Client: A methionine on a target helix sits in the middle of this site, surrounded by binder side chains. The target is a globin domain-containing protein from Rhabditida: MVNVDLLKKHASQYKLTRDTAGEYHKQLFTLHPEIAKYYDAEDIDPDSIPKAQKFIMLGQQELQFFFRLPDVVDNERQWRSALSSFKETFGDNNVPMSEFNKVTDAFLAAMQKNAGGVTPEQKKEWEELLAKAYADMKTWGWY

The starting design is a 75-residue minibinder: MTKAEQALAELKEELAKHGHAEFIPLAEVVLDADSPEFDLDRVREFVELFDKTLGRSYPEVSEILKRTFRRVANQ

Predicted starting complex, target first:
């Protein structure tokens, strides 16, 4: 069983503001430059991503998605609903669902910078939670 | 109250009125009304970007944002 209390506390440490909302996409494009094409960001220095209103907006949405997952993982209907929103957001940006396997290390890098670091236990529990999310979406036939 | 402040206040009111209050934090973070760079152009850009990036998933929300901004901007 995923340690949801640990992950809820860790998520609460991320102060989500205009200055921090874009960090996830900065990390995503730094670690996985091939994904930048889906966001028309191939020619943008990842260090400039947190200043762009587009990525402040998308980052707010995506980080809130990750932070909601510990709250809903134990309720199948809420869990499915939360993951449906994630799937729709990828579709709106034309990102293939096959690419979302690359998001875990980008998310953890954002947590390392803006949530007080990532302990080995926090890393393990986030990886398990996100692996469950990917497995359930695959089982449901969403990719 | 500036036009930008009026636009943000009315966006939040309309989102709540139509059952989309979950998008109020998005507007607050993106627009950051305490910033000296907060202006009507930032609000317009937010509304346009929402439609372009999230509007297919949330078409009712996008219409609320566009309708409300046009009303305030034309006053």
């Amino acid at each position: 069983m995923v340690n949801v209390d640990l992950l809820k506390k860790h998520a609460s440490q991320y102060k989500l503001t205009r200055d921090t909302a874009g960090e996830y996409h900065k990390q995503l494009f730094t670690l996985h430059p091939e994904i930048a094409k889906y966001y028309d960001a191939e020619d943008i220095d990842p260090d400039s991503i947190p200043k762009a209103q587009k990525f402040i907006m998308l980052g707010q949405q995506e980080l809130q998605f990750f932070f909601r997952l510990p709250d809903v993982v134990d309720n199948e209907r809420q869990w499915r609903s939360a993951l449906s929103s994630f799937k729709e957001t990828f579709g709106d940006n034309n990102v293939p669902m096959s690419e979302f396997n690359k998001v875990t290390d980008a998310f953890l890098a954002a947590m390392q910078k803006n949530a007080g670091g990532v302990t080995p236990e926090q890393k393990k529990e986030w990886e398990e939670l996100l692996a469950k999310a990917y497995a359930d979406m695959k089982t449901w036939g969403w990719y | 109250m500036t036009k930008a402040e009026q636009a943000l206040a009315e966006l939040k009111e309309e989102l709540a009125k139509h059952g989309h209050a979950e998008f109020i934090p998005l507007a607050e973070v993106v627009l950051d009304a305490d910033s000296p760079e907060f202006d009507l152009d930032r609000v317009r850009e937010f509304v346009e970007l929402f439609d372009k990036t999230l509007g297919r998933s949330y078409p009712e929300v996008s219409e609320i944002l566009k309708r409300t901004f046009r009303r305030v901007a034309n006053q």

How do they meet?

Consultant: That methionine, target Met57, touches Leu26 and Val30 on binder helix 2, and Phe46, Leu49, Phe50 and Thr53 on helix 3. Polar contacts with target Arg18, Gln53 and Asp92 flank it. None of these binders has been made or assayed; structures and outcomes alike are predictions.

Client: What does F46Y+R56G do in helix 3?

Consultant: It ranks far worse than the start. No reliable pose emerges, so any explanation is inference: the added hydroxyl may suit target Met57 poorly, or glycine may loosen the helix.

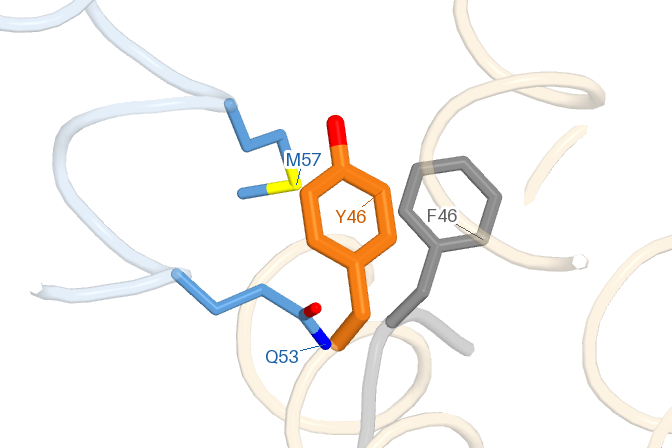
F46Y laid onto the earlier pose, with the old side chain gray, the new one orange, and target Gln53 and Met57 blue. Each close-up shows one of several predicted models, with close polar atoms joined by dashes; the description keeps to bonds found in a majority of the models.

Client: And D32A+E45Y+L49T?

Consultant: Predicted binding is weaker. The binder's loop residue Ala32 still touches target Arg18, and Tyr45 stays against target Gln53. The shorter Thr49 keeps target Met57 but loses Gln53 and Lys54, a possible contributor.

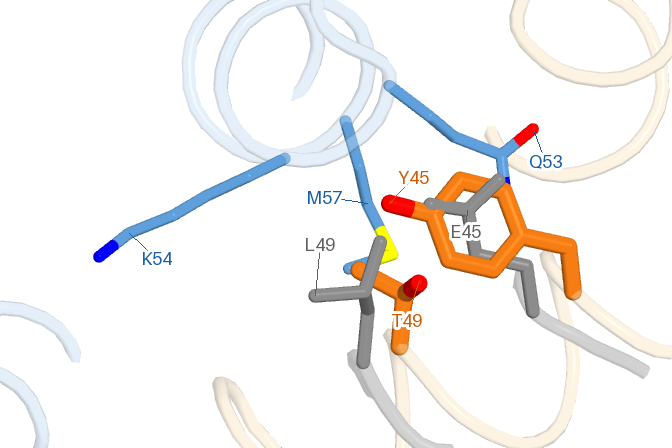
L49T and E45Y beside target Gln53, Lys54 and Met57.

Client: What about F46H+L54R?

Consultant: This variant ranks far worse, with no dependable placement. Both substitutions make hydrophobic helix 3 positions polar, which could disturb the fold or the packing around target Met57.

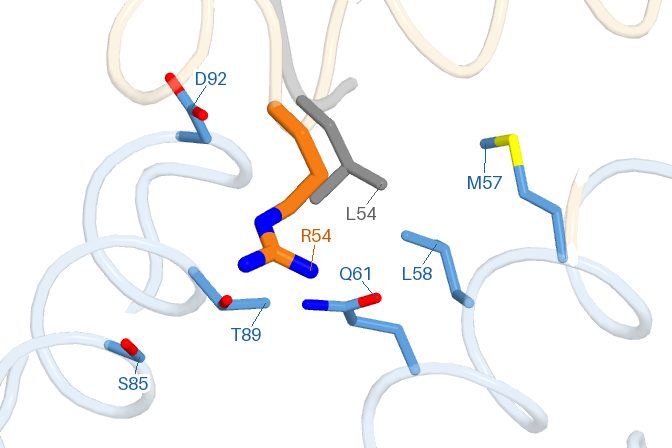
L54R laid onto the earlier pose, near target Met57, Leu58, Thr89 and Asp92.

Client: How does P25Y+R42K fare?

Consultant: Predicted binding is much weaker. Binder Tyr25 hydrogen-bonds to the backbone of target Leu16, but Lys42 loses arginine's contacts with target Arg18 and Gln53, and binder Val29 leaves target Thr17. The losses seem to outweigh the gains.

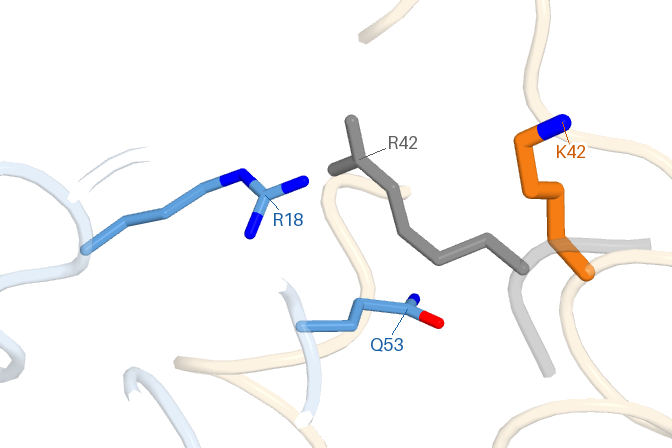
R42K with target Arg18 and Gln53.

Client: And T53M+Y58H?

Consultant: It ranks better and becomes the running best. Where binder Thr53 touched target Met57, the longer Met53 reaches Lys54 and Leu58, and its backbone hydrogen-bonds to Asn93. In the following binder loop, His58 replaces a barely engaged tyrosine and hydrogen-bonds to target Thr89. Either substitution could be responsible.

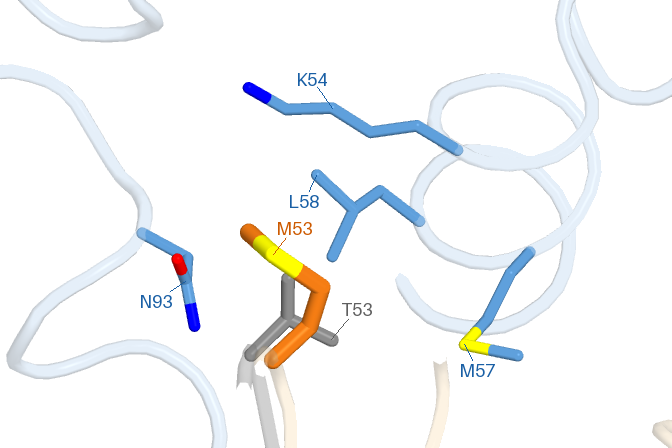
T53M among target Lys54, Met57, Leu58 and Asn93.

Client: What does A9K+M53H+R56K do from there?

Consultant: Predicted binding is stronger, so all three carry forward. Binder His53 lies against target Lys54 and Met57, giving up Leu58 and Asn93. Binder Leu54 now takes up Leu58, and Arg42 regains its backbone hydrogen bond to target Gln53. That repacking may explain the gain, since Lys9 in helix 1 makes no lasting contact and Lys56 only grazes target Asp92.

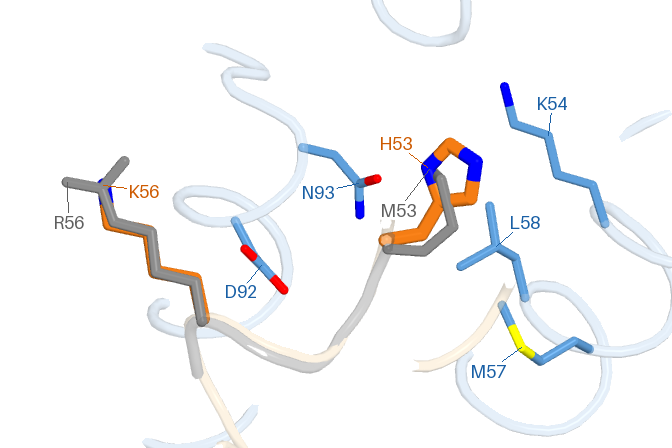
M53H and R56K with target Lys54, Met57, Leu58 and Asp92.

Client: How about L49I+L54I?

Consultant: It ranks worse than the running best. Binder Ile49 keeps the same partners, while Ile54 trades target Leu58 for Gln61. Isoleucine branches next to the backbone, which may fit this helix less well.

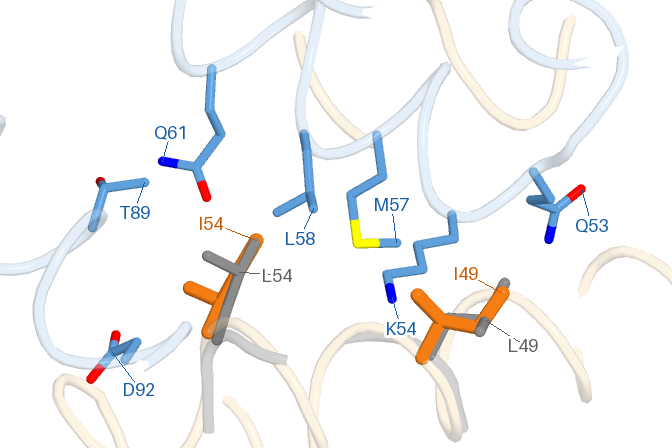
L54I and L49I near target Gln53, Met57, Leu58 and Gln61.

Client: And D32E+L49V+F50L?

Consultant: Weaker binding is predicted. Binder Glu32 approaches the like-charged target Asp19, and Val49 loses target Gln53. Leu50 still touches target Met57, but binder Phe46 no longer does, and Leu54 leaves target Leu58. Repulsion and looser packing are both plausible causes.

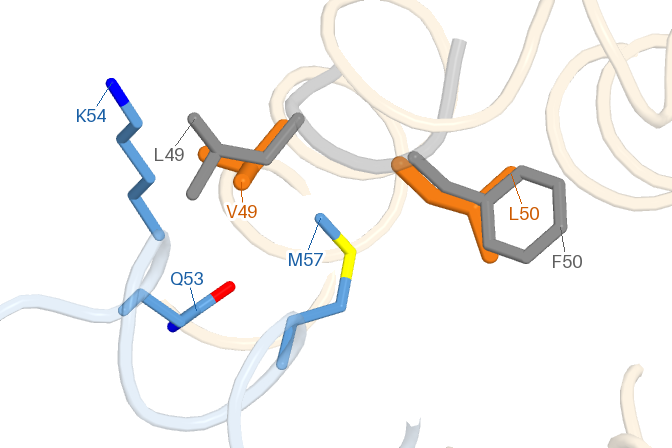
L49V and F50L beside target Gln53, Lys54 and Met57.

Client: What happens with R42Y+F50T+G55S?

Consultant: The ranking is far worse. Binder Tyr42 touches target Gln53 but loses the hydrogen bond and the Arg18 contact. Thr50 hardly reaches target Met57, binder Phe46 loses it, and Val30 leaves target Gln53 and Ile56, suggesting a disrupted hydrophobic patch.

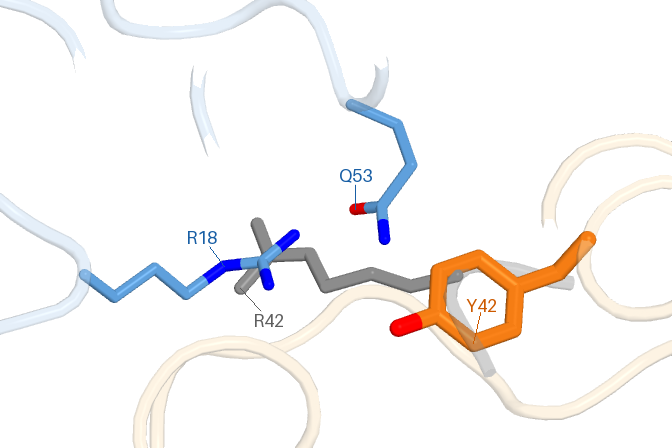
R42Y with target Arg18 and Gln53, the old binder laid onto the new pose.

Client: And F23Y+L26M+V29I, in helix 2?

Consultant: It ranks about the same, so the running best stays. Binder Met26 adds target Gln61 and Ile29 adds target Leu16, while Tyr23 remains peripheral. There appears to be room here, without a clear reward for filling it.

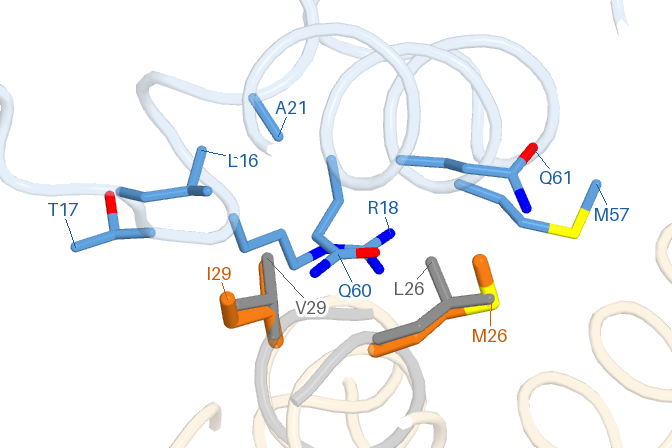
V29I and L26M with target Leu16, Thr17, Met57, Gln60 and Gln61.

Client: What about V30P+R42K+E45D?

Consultant: Predicted binding is far weaker. Binder Pro30 loses target Arg18 and Gln53, Lys42 also loses Arg18, and the shorter Asp45 drops out of contact. Proline may additionally distort helix 2.

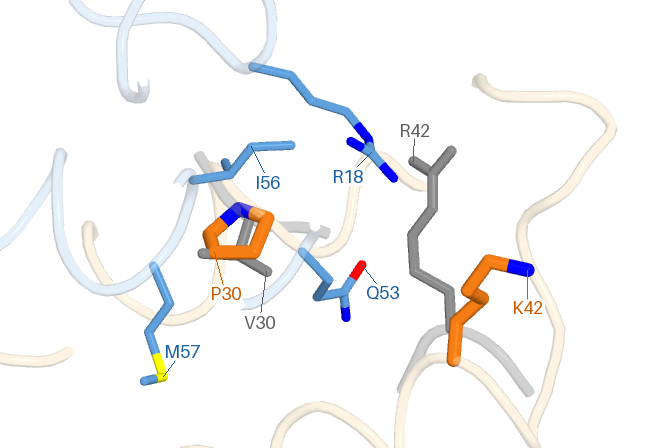
V30P and R42K near target Arg18, Gln53, Ile56 and Met57.

Client: How does F23Y+L49T+H53Y compare?

Consultant: It comes out roughly level and is not kept. Binder Thr49 loses target Lys54, while Tyr53 keeps that residue and exchanges Met57 for packing and a backbone hydrogen bond with Asn93. These shifts may offset each other; threonine at 49 is evidently not always costly.

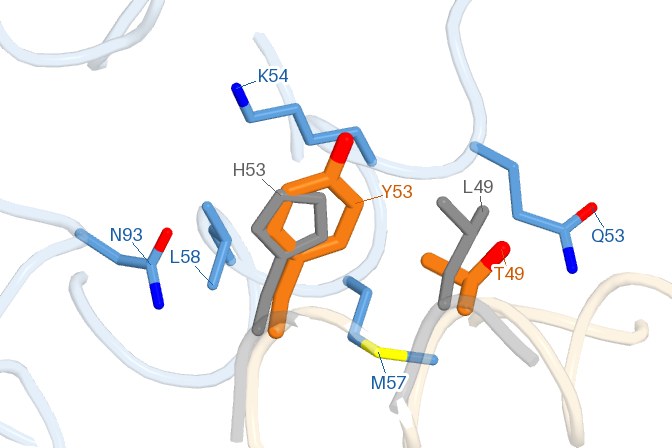
H53Y and L49T with target Gln53, Lys54, Met57 and Asn93.

Client: And L26Q+K56R?

Consultant: Predicted binding is essentially unchanged, and the running best stands. Binder Gln26 hydrogen-bonds to target Gln60, Gln61 and the Met57 backbone, and Arg56 forms a salt bridge with target Asp92. Such bonds may only repay the cost of taking polar groups out of water.

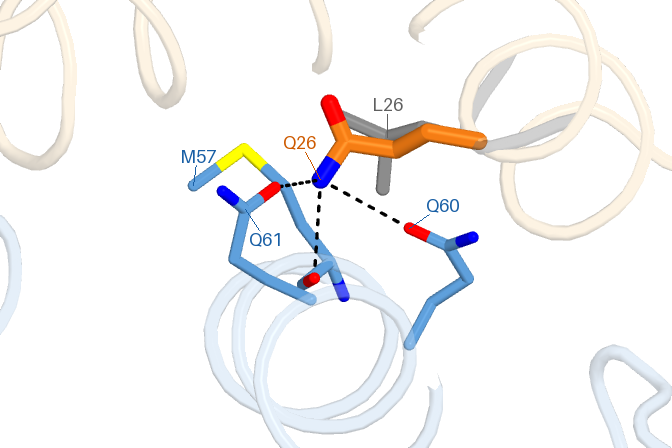
L26Q beside target Met57, Gln60 and Gln61.

Client: What does F46W+H53M do?

Consultant: It ranks far worse. Both positions keep their partners, but binder Glu45 loses target Gln53 and Leu54 loses target Leu58. Because Met53 featured in an earlier improvement, the bulky tryptophan is the likelier cause, though no variant isolates it.

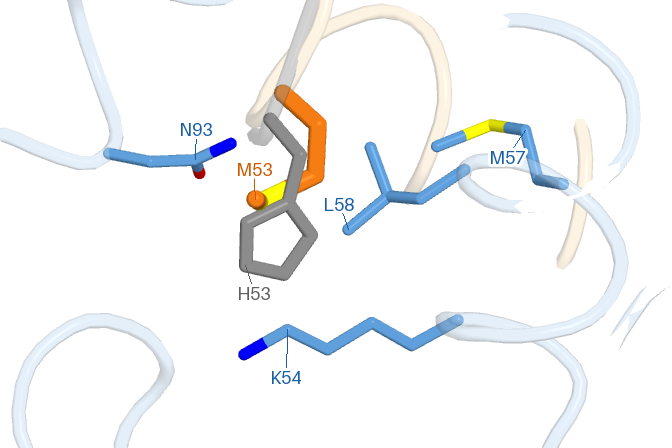
H53M among target Lys54, Met57, Leu58 and Asn93.

Client: And F23V+E45Q+L54K?

Consultant: Much weaker binding is predicted, with no trustworthy pose to explain it. Lysine puts a charge where binder Leu54 covered target Met57 and Leu58, and the smaller Val23 might weaken the fold.

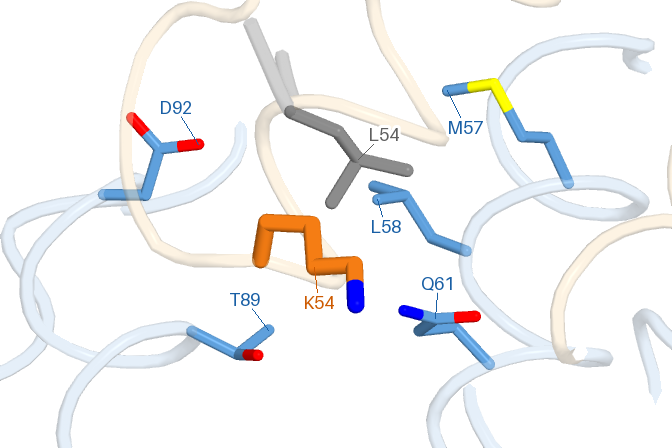
L54K laid onto the earlier pose, near target Met57, Leu58 and Gln61.

Client: What about F23Y+S57R?

Consultant: The ranking hardly moves. Binder Arg57 stays against target Glu88 and replaces serine's hydrogen bond to Asp92 with a salt bridge, apparently an even exchange. Tyr23 only brushes target Gln61.

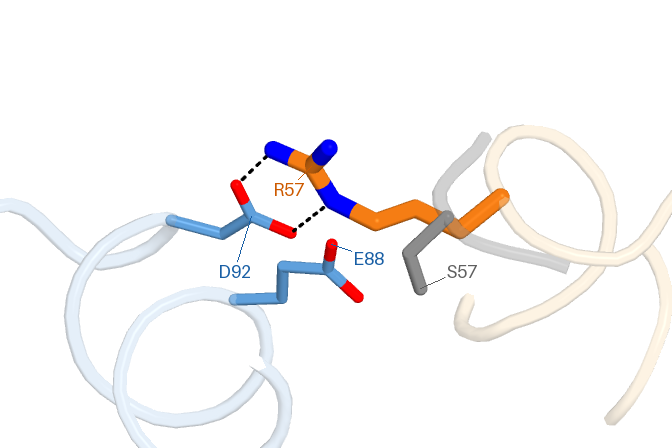
S57R with target Glu88 and Asp92.

Client: Which design is best overall?

Consultant: The one carrying A9K+T53H+R56K+Y58H, which ranks far better than the start and has a confidently predicted interface: MTKAEQALKELKEELAKHGHAEFIPLAEVVLDADSPEFDLDRVREFVELFDKHLGKSHPEVSEILKRTFRRVANQ

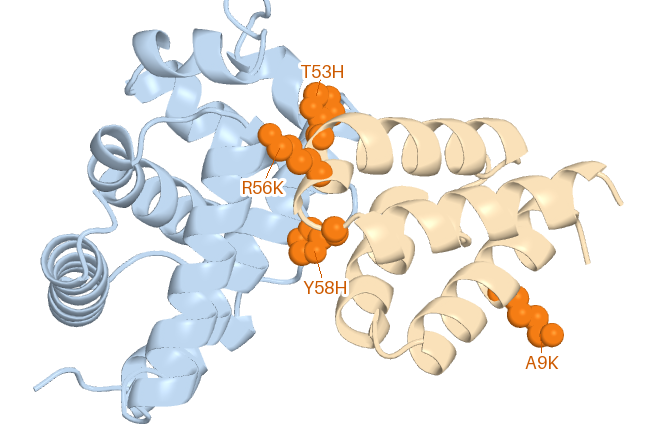
The final complex, with the target pale blue, the binder pale orange and side chains that differ from the start as orange spheres.

Client: So what does this target want from a binder?

Consultant: The predictions favor a close hydrophobic fit around target Met57 and Leu58: binder Val30, phenylalanines at 46 and 50, and leucines at 49 and 54. Around it they favor Arg42 against target Arg18 and Gln53, Glu45 against Gln53, histidines at 53 and 58, and a polar partner for target Asp92 at 57. Binder positions 26, 29, 53, 56 and 57 tolerate some variety, but extra contacts there need not help.

Substitutions come in groups, so the warnings are inferences. The predictions argue against charge at binder position 54, proline at 30, smaller side chains at 50, and replacing Phe46 or Arg42.